User: What surface does the binder cover on this target, a PadR family transcriptional regulator from Streptomyces?

Target: MTTEATDEEPPAAWLRGVIELAAAAVLAEGDRHGYAVAQRLNEAGFGRLRGGVLYPVLARLESEGVLSSTWAAGEGGPGRKVYTLTADGERWLASQNARWGRFAARMDQLLSSTVEEGRTR

Starting binder: SEDEELLELFKEVAEEYVEEAREAKKELPAEEAKEIIWELLETIYDLYEEVRKEIKGNKELLKELKDARDEFMDIMDSILDEVREEEQ

Predicted complex (target, then binder):
Amino acid sequence: MTTEATDEEPPAAWLRGVIELAAAAVLAEGDRHGYAVAQRLNEAGFGRLRGGVLYPVLARLESEGVLSSTWAAGEGGPGRKVYTLTADGERWLASQNARWGRFAARMDQLLSSTVEEGRTR
Amino acid sequence: SEDEELLELFKEVAEEYVEEAREAKKELPAEEAKEIIWELLETIYDLYEEVRKEIKGNKELLKELKDARDEFMDIMDSILDEVREEEQ
Repeated sequence: MTTEATDEEPPAAWLRGVIELAAAAVLAEGDRHGYAVAQRLNEAGFGRLRGGVLYPVLARLESEGVLSSTWAAGEGGPGRKVYTLTADGERWLASQNARWGRFAARMDQLLSSTVEEGRTR
Repeated sequence: SEDEELLELFKEVAEEYVEEAREAKKELPAEEAKEIIWELLETIYDLYEEVRKEIKGNKELLKELKDARDEFMDIMDSILDEVREEEQ
């Protein structure tokens, strides 16, 4: 079986470039508190994110209007924020998804051209 | 000064949150402890933002505040790492 930091996890530099999109995509699946976002990203293969990496991203997405949050009272601690993708966030995510599709296709084309039949130069 | 008092207040409150995180690690099941420690980490960041808005025009103290924020956030992530290691 795979290990915690497996060869299947993306390079950290790639994760830094996509973490906003990935976090928003997780929240499109349903409202979650920050720890649950990190858990879902780990399940998706992005690895175990540190709180100091993920929470500033969530806070920035909220400040930009992509997310909103409500406060849920906790019994053993200070409580927790539950994040929701806003209507503006849904539109933003749909736009970014389309842009990602084009970006990914361009990268695939560049990468495959080095080994594609007859296209060696 | 009032800005220096705000910086010290931030540190005092953040230290209380770190102590709460250490208690959660000690007293609670690992999964519950991780949730609480994440919540405390979020609260430290939010407190930083509130204090930053109150410290007006003092770039040196704002830098010290940001450095303190980073230090406490790193401490919280280290406590999280300790909880994860104990789950093995």

Reply: The binder's second and third helices cover the target's helical patch around Tyr35, Gly51 and Tyr55, flanked by Arg50 in a loop and Arg80 and Lys81 in a strand. All structures and outcomes here are computed, not measured.

User: If we introduce p.Asp77Pro in the binder, should we expect improvement?

Reply: No, expect a decline. Asp77 pairs with the target's Arg50 and hydrogen-bonds to its Gly51 and Gly52 backbone. Proline cannot do this and may distort the third helix; no reliable pose emerges.

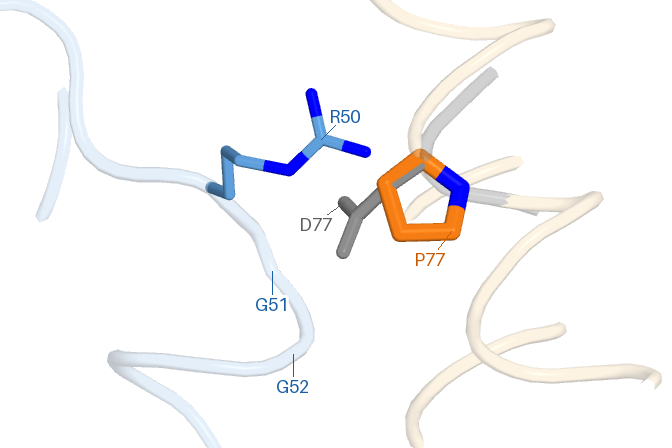
The p.Asp77Pro variant is overlaid on the earlier pose, with the old side chain gray, the new orange, and target Arg50, Gly51 and Gly52 blue. Here and below, any dashes link polar atoms that lie close in one sampled model; the text goes by what most predictions agree on, which may be fewer bonds.

User: Is p.Leu40Met harmful or helpful?

Reply: Harmful, the prediction suggests. Leu40, in the second helix, has no lasting target contact, yet methionine leaves the pose uncertain. The contacts do not explain why.

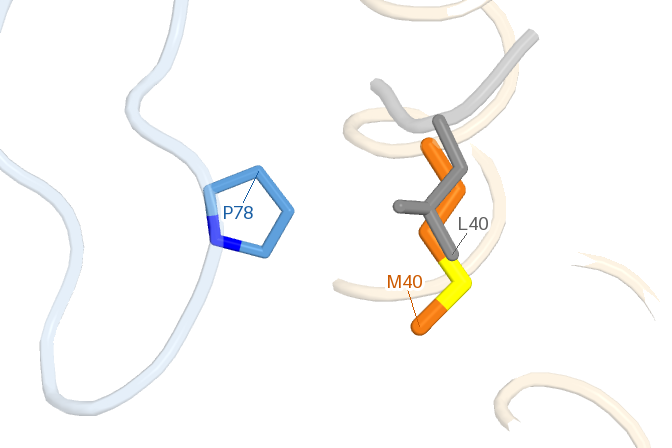
The p.Leu40Met change appears with target Pro78.

User: Does p.Glu31Ser retain less affinity than the baseline, the best design so far?

Reply: No, predicted affinity is about the same. The shorter serine gives up hydrogen bonds to the target's Tyr35 and Gln39, which therefore seem dispensable.

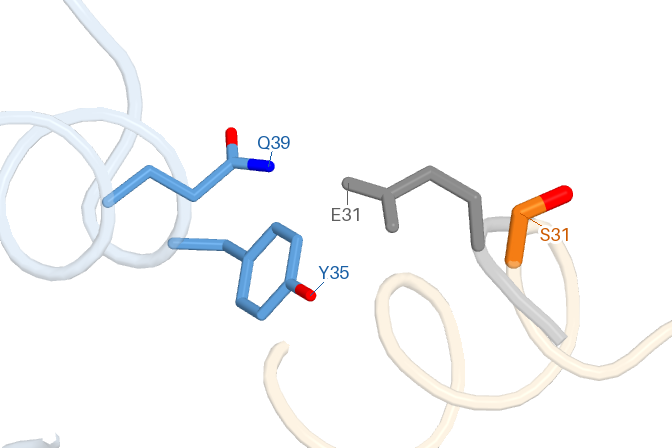
The p.Glu31Ser change appears with target Tyr35 and Gln39.

User: What is the net effect of p.Glu35Gln?

Reply: A predicted gain, making this the baseline. Glutamine still rests against the target's Tyr35, and a hydrogen bond replaces the salt bridge to its Arg80. Binder Ile36 and Glu39 gain contact with target Gly76 and Pro78 respectively, so a neutral amide may help that loop settle.

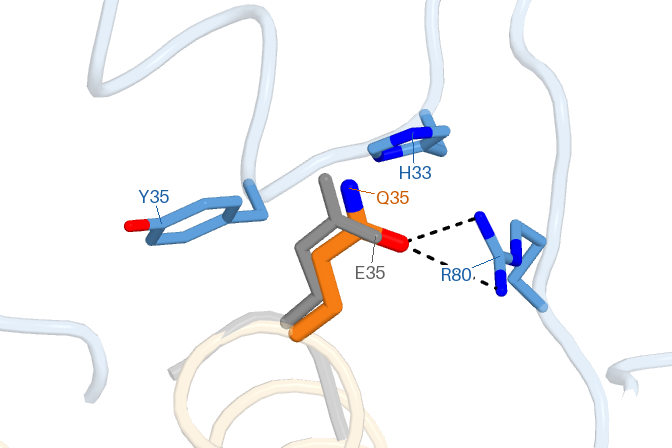
The p.Glu35Gln change appears with target His33, Tyr35 and Arg80.

User: Does p.Met73Phe reduce affinity?

Reply: Yes, sharply, in the prediction. Met73, in the third helix, lies against the target's Gly52. Phenylalanine yields no dependable pose, perhaps because a rigid ring fits poorly so near the target backbone.

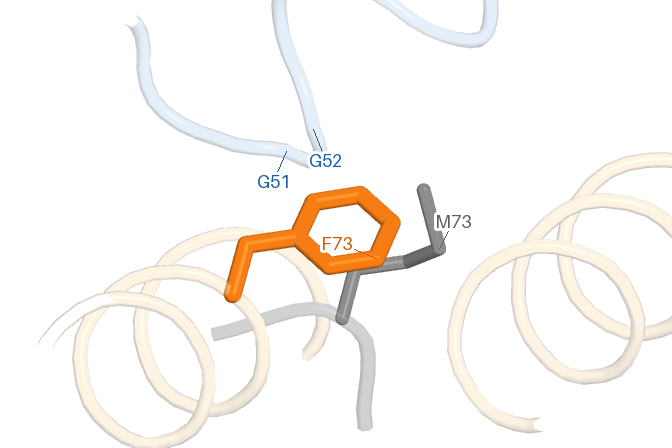
The p.Met73Phe change appears with target Gly51 and Gly52.

User: Should we expect improvement from p.Glu42Tyr?

Reply: No, expect a steep decline. Glu42, in the second helix, leans on the target's Tyr55. With tyrosine the complex cannot be placed reliably, possibly for lack of room.

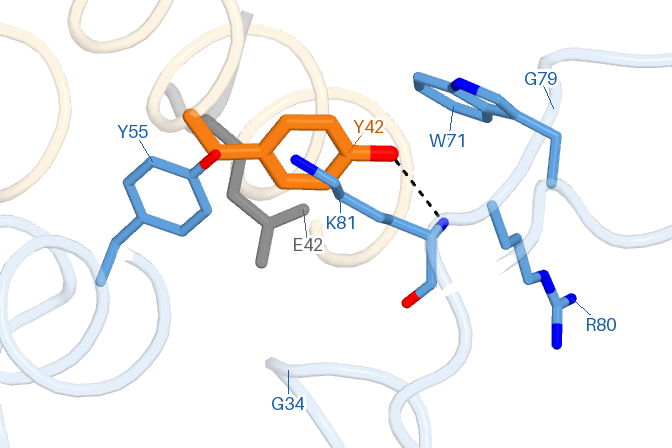
The p.Glu42Tyr change appears with target residues including Tyr55, Trp71 and Arg80.

User: Is p.Glu42Gly harmful or helpful?

Reply: Very helpful, by prediction, and it becomes the baseline. Glycine only grazes the target's Tyr55, but binder Trp38 gains a backbone hydrogen bond to that tyrosine and reaches target Leu49, while binder Glu31 settles against target Tyr35. Binder Asp46 loses Tyr55, and Asp77 its salt bridge to Arg50. Removing the side chain probably allows a closer fit, outweighing those losses and glycine's usual cost to a helix.

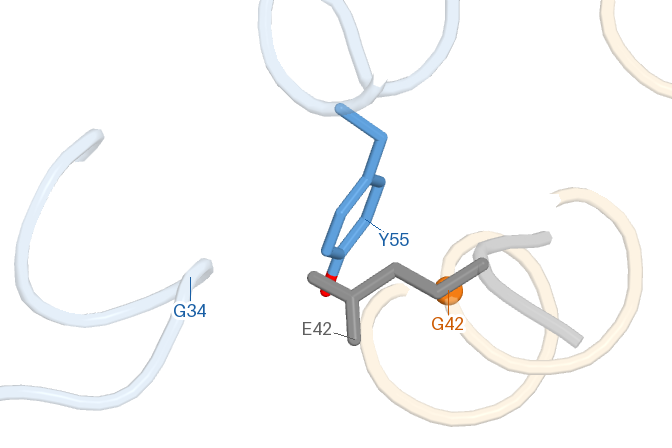
The p.Glu42Gly change appears with target Gly34 and Tyr55.

User: On this baseline, does p.Met73Phe retain less affinity?

Reply: Yes, it is predicted to retain less. Methionine here only brushes the target's Gly51 and Gly52; the ring presses on Gly52. Binder Asp77 regains its salt bridge to target Arg50, but Asp74 loses its own, Leu41 leaves Gly51, and Asp77 loses its bond to that glycine. The ring seems to displace its neighbors.

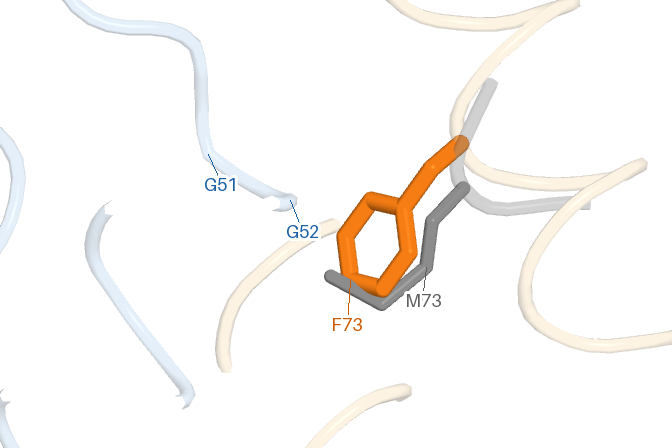
The p.Met73Phe change is shown beside target Gly51 and Gly52.

User: What is the net effect of p.Asp74Glu?

Reply: Essentially none is predicted. Either acid bridges to the target's Arg50, so length seems negotiable, although binder Ser78 loses its hydrogen bond to that arginine.

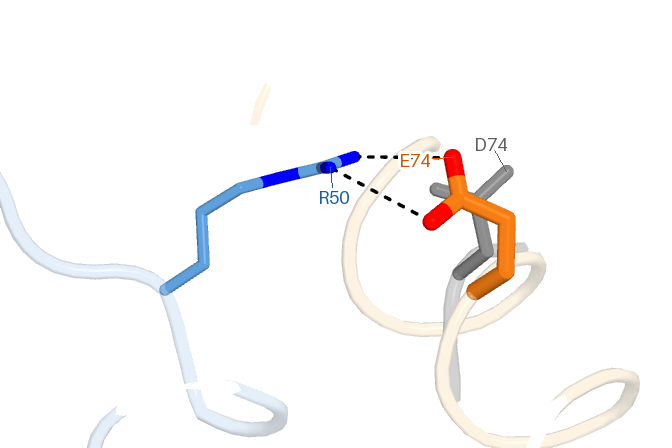
The p.Asp74Glu change appears with target Arg50.

User: Does p.Asp77Ala reduce affinity?

Reply: Yes, predicted affinity falls greatly. Alanine cannot replace aspartate's hydrogen bonds to the target's Gly51 and Gly52 backbone, and the pose becomes uncertain. Since alanine suits helices, the missing carboxylate is the likely cause.

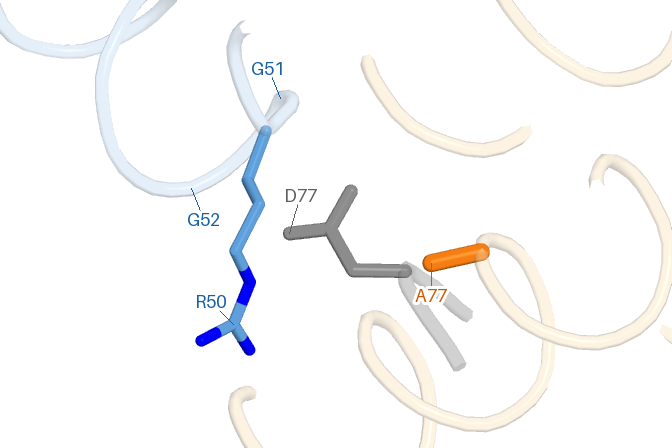
The p.Asp77Ala change appears with target Arg50, Gly51 and Gly52.

User: Should we expect improvement from p.Asp81Ser?

Reply: No, expect a decline. Serine drops the salt bridge to the target's Arg50, while binder Ser78 and Glu39 lose hydrogen bonds to target Arg50 and Gly79 respectively. New bridges, from binder Asp77 to Arg50 and Glu87 to target Arg48, apparently cannot compensate.

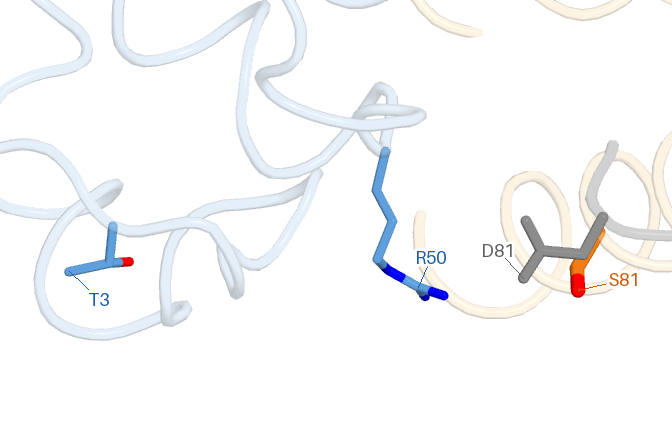
The p.Asp81Ser change appears with target Thr3 and Arg50.

User: Is p.Leu41Ala harmful or helpful?

Reply: Very harmful, by prediction. Leucine covers the target's Gly51 and Tyr55, whereas alanine hardly reaches Tyr55. Binder Met73 gains contact with target Gly52, but Glu31 and Ile36 lose packing. Leucine's nonpolar bulk probably fills a space that alanine leaves empty.

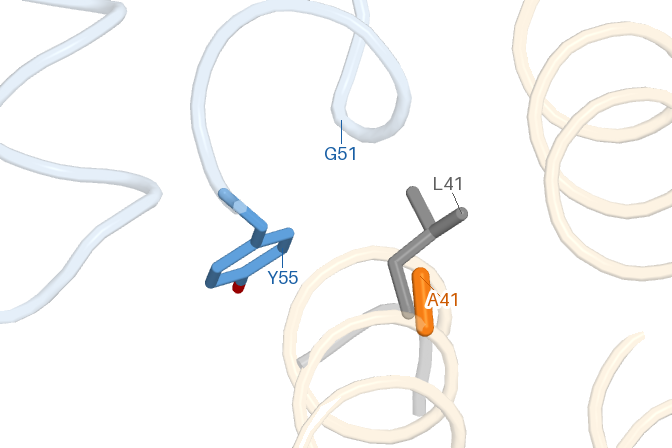
The p.Leu41Ala change appears with target Gly51 and Tyr55.

User: Does p.Glu85Asn retain less affinity?

Reply: No, about the same is predicted. Neither side chain, late in the third helix, holds a persistent target contact.

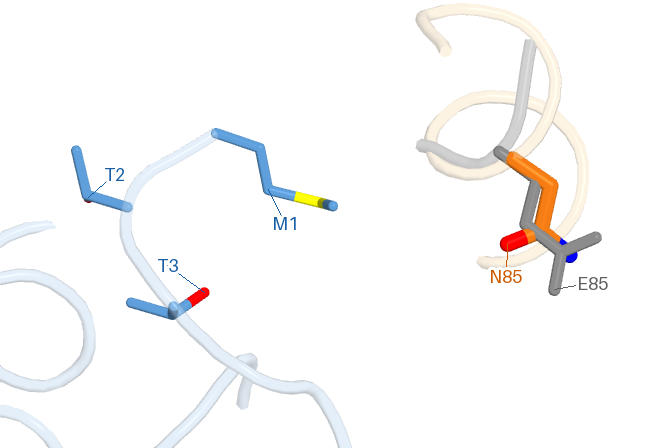
The p.Glu85Asn change appears with target Met1, Thr2 and Thr3.

User: What is the net effect of p.Gln35Tyr?

Reply: A large predicted loss. Glutamine touches the target's Tyr35 and Glu75. The new ring trades Glu75 for target His33 and Arg80, even hydrogen-bonding to the latter. These contacts do not explain the loss, though bulk may be unwelcome.

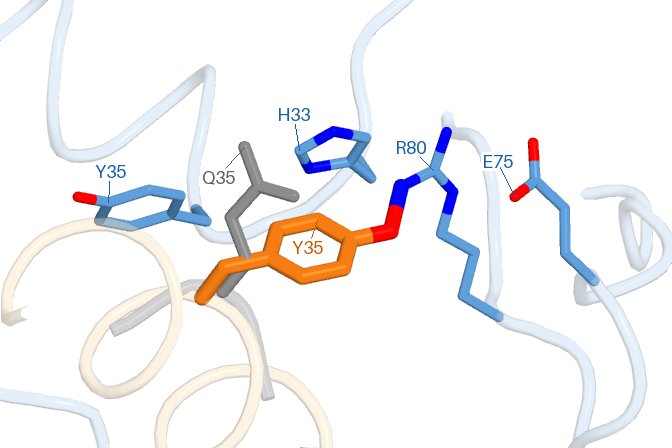
The p.Gln35Tyr change appears with target His33, Tyr35, Glu75 and Arg80.

User: Does p.Tyr45Trp reduce affinity?

Reply: Yes, markedly, in the prediction. Tyrosine spans the target's Tyr55, Pro56 and Ala59; tryptophan misses Ala59. Binder Leu41, Asp74 and Asp77 also lose links to target Gly51, Arg50 and Gly52 respectively, suggesting that the larger ring shifts both helices.

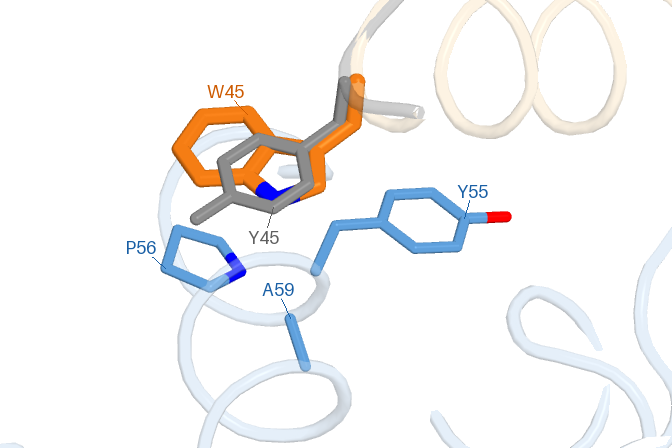
The p.Tyr45Trp change appears with target Tyr55, Pro56 and Ala59.

User: Should we expect improvement from p.Asp77Glu?

Reply: No, expect a large decline. Glutamate keeps the bonds to the target's Gly51 and Gly52 and adds a salt bridge to its Arg50. However, binder Ile36 leaves target Gly76 and Gly77, and Glu39 loses its bond to Gly79. The extra length may tilt the binder away from that loop.

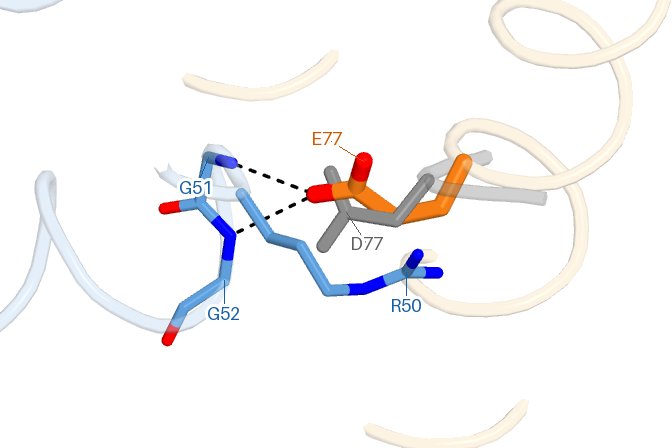
The p.Asp77Glu change appears with target Arg50, Gly51 and Gly52.

User: Is p.Glu39Asp harmful or helpful?

Reply: Neither, the prediction suggests. Aspartate keeps the target's Pro78 and the salt bridge to its Arg80, but loses backbone bonds to Glu75, Gly77 and Gly79, and binder Ile36 leaves the loop too. Lost loop contacts alone therefore seem insufficient to explain the previous trial.

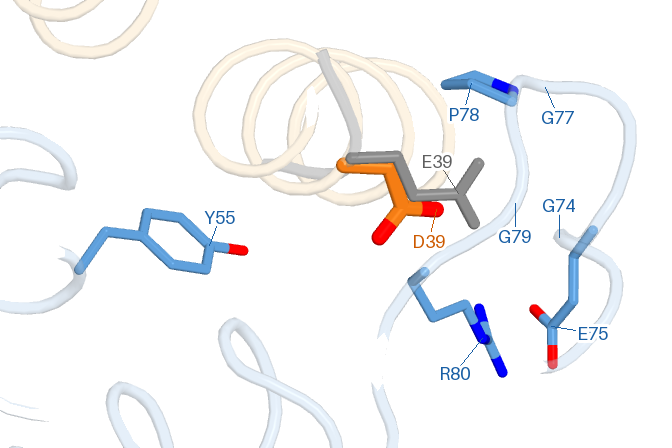
The p.Glu39Asp change appears with target residues including Pro78, Gly79 and Arg80.

User: Does p.Arg84Tyr retain less affinity?

Reply: No, it is predicted to hold more, and becomes the baseline. Tyrosine keeps contact with the target's Arg48 but gives up a bond to its Leu49 backbone. Binder Met73 gains target Gly52, while Glu31 loses target Gln39. A neutral ring may suit Arg48 better than another positive charge does.

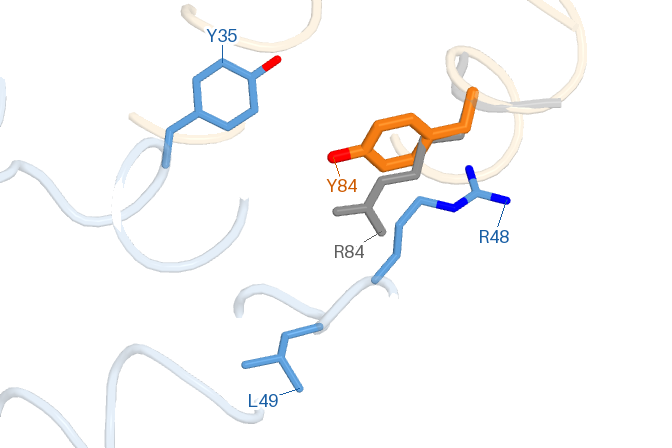
The p.Arg84Tyr change appears with target Tyr35, Arg48 and Leu49.

User: Which design comes out best, and what does this target want?

Reply: The best carries p.Glu35Gln/p.Glu42Gly/p.Arg84Tyr, with a confidently modelled interface and far better predicted binding than the start.

Final binder: SEDEELLELFKEVAEEYVEEAREAKKELPAEEAKQIIWELLGTIYDLYEEVRKEIKGNKELLKELKDARDEFMDIMDSILDEVYEEEQ

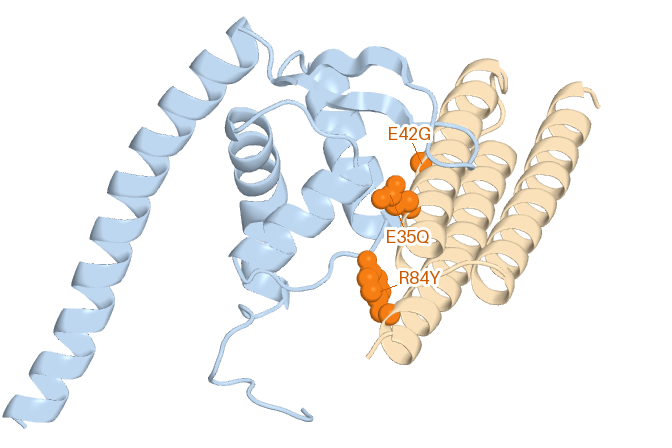
The whole final complex shows the target pale blue, the binder pale orange and the changed side chains as orange spheres.

On the binder's second helix, the predictions favor Leu41 and Tyr45 against the target's Gly51 and Tyr55 region, glycine at 42 to leave room, and glutamine at 35. Binder Trp38 makes broad contact, though no trial changes it.

On the third helix, they favor aspartate specifically at 77, bonded to the target's glycine backbone, acids at 74 and 81 around its Arg50, flexible methionine at 73, and tyrosine at 84 beside its Arg48.

Binder positions 31 and 85 tolerate the changes tried, and 39 and 74 accept either acid. The predictions argue against aromatic rings at 35, 42 and 73, a larger ring at 45, methionine at 40, and trimming Leu41 or Asp81.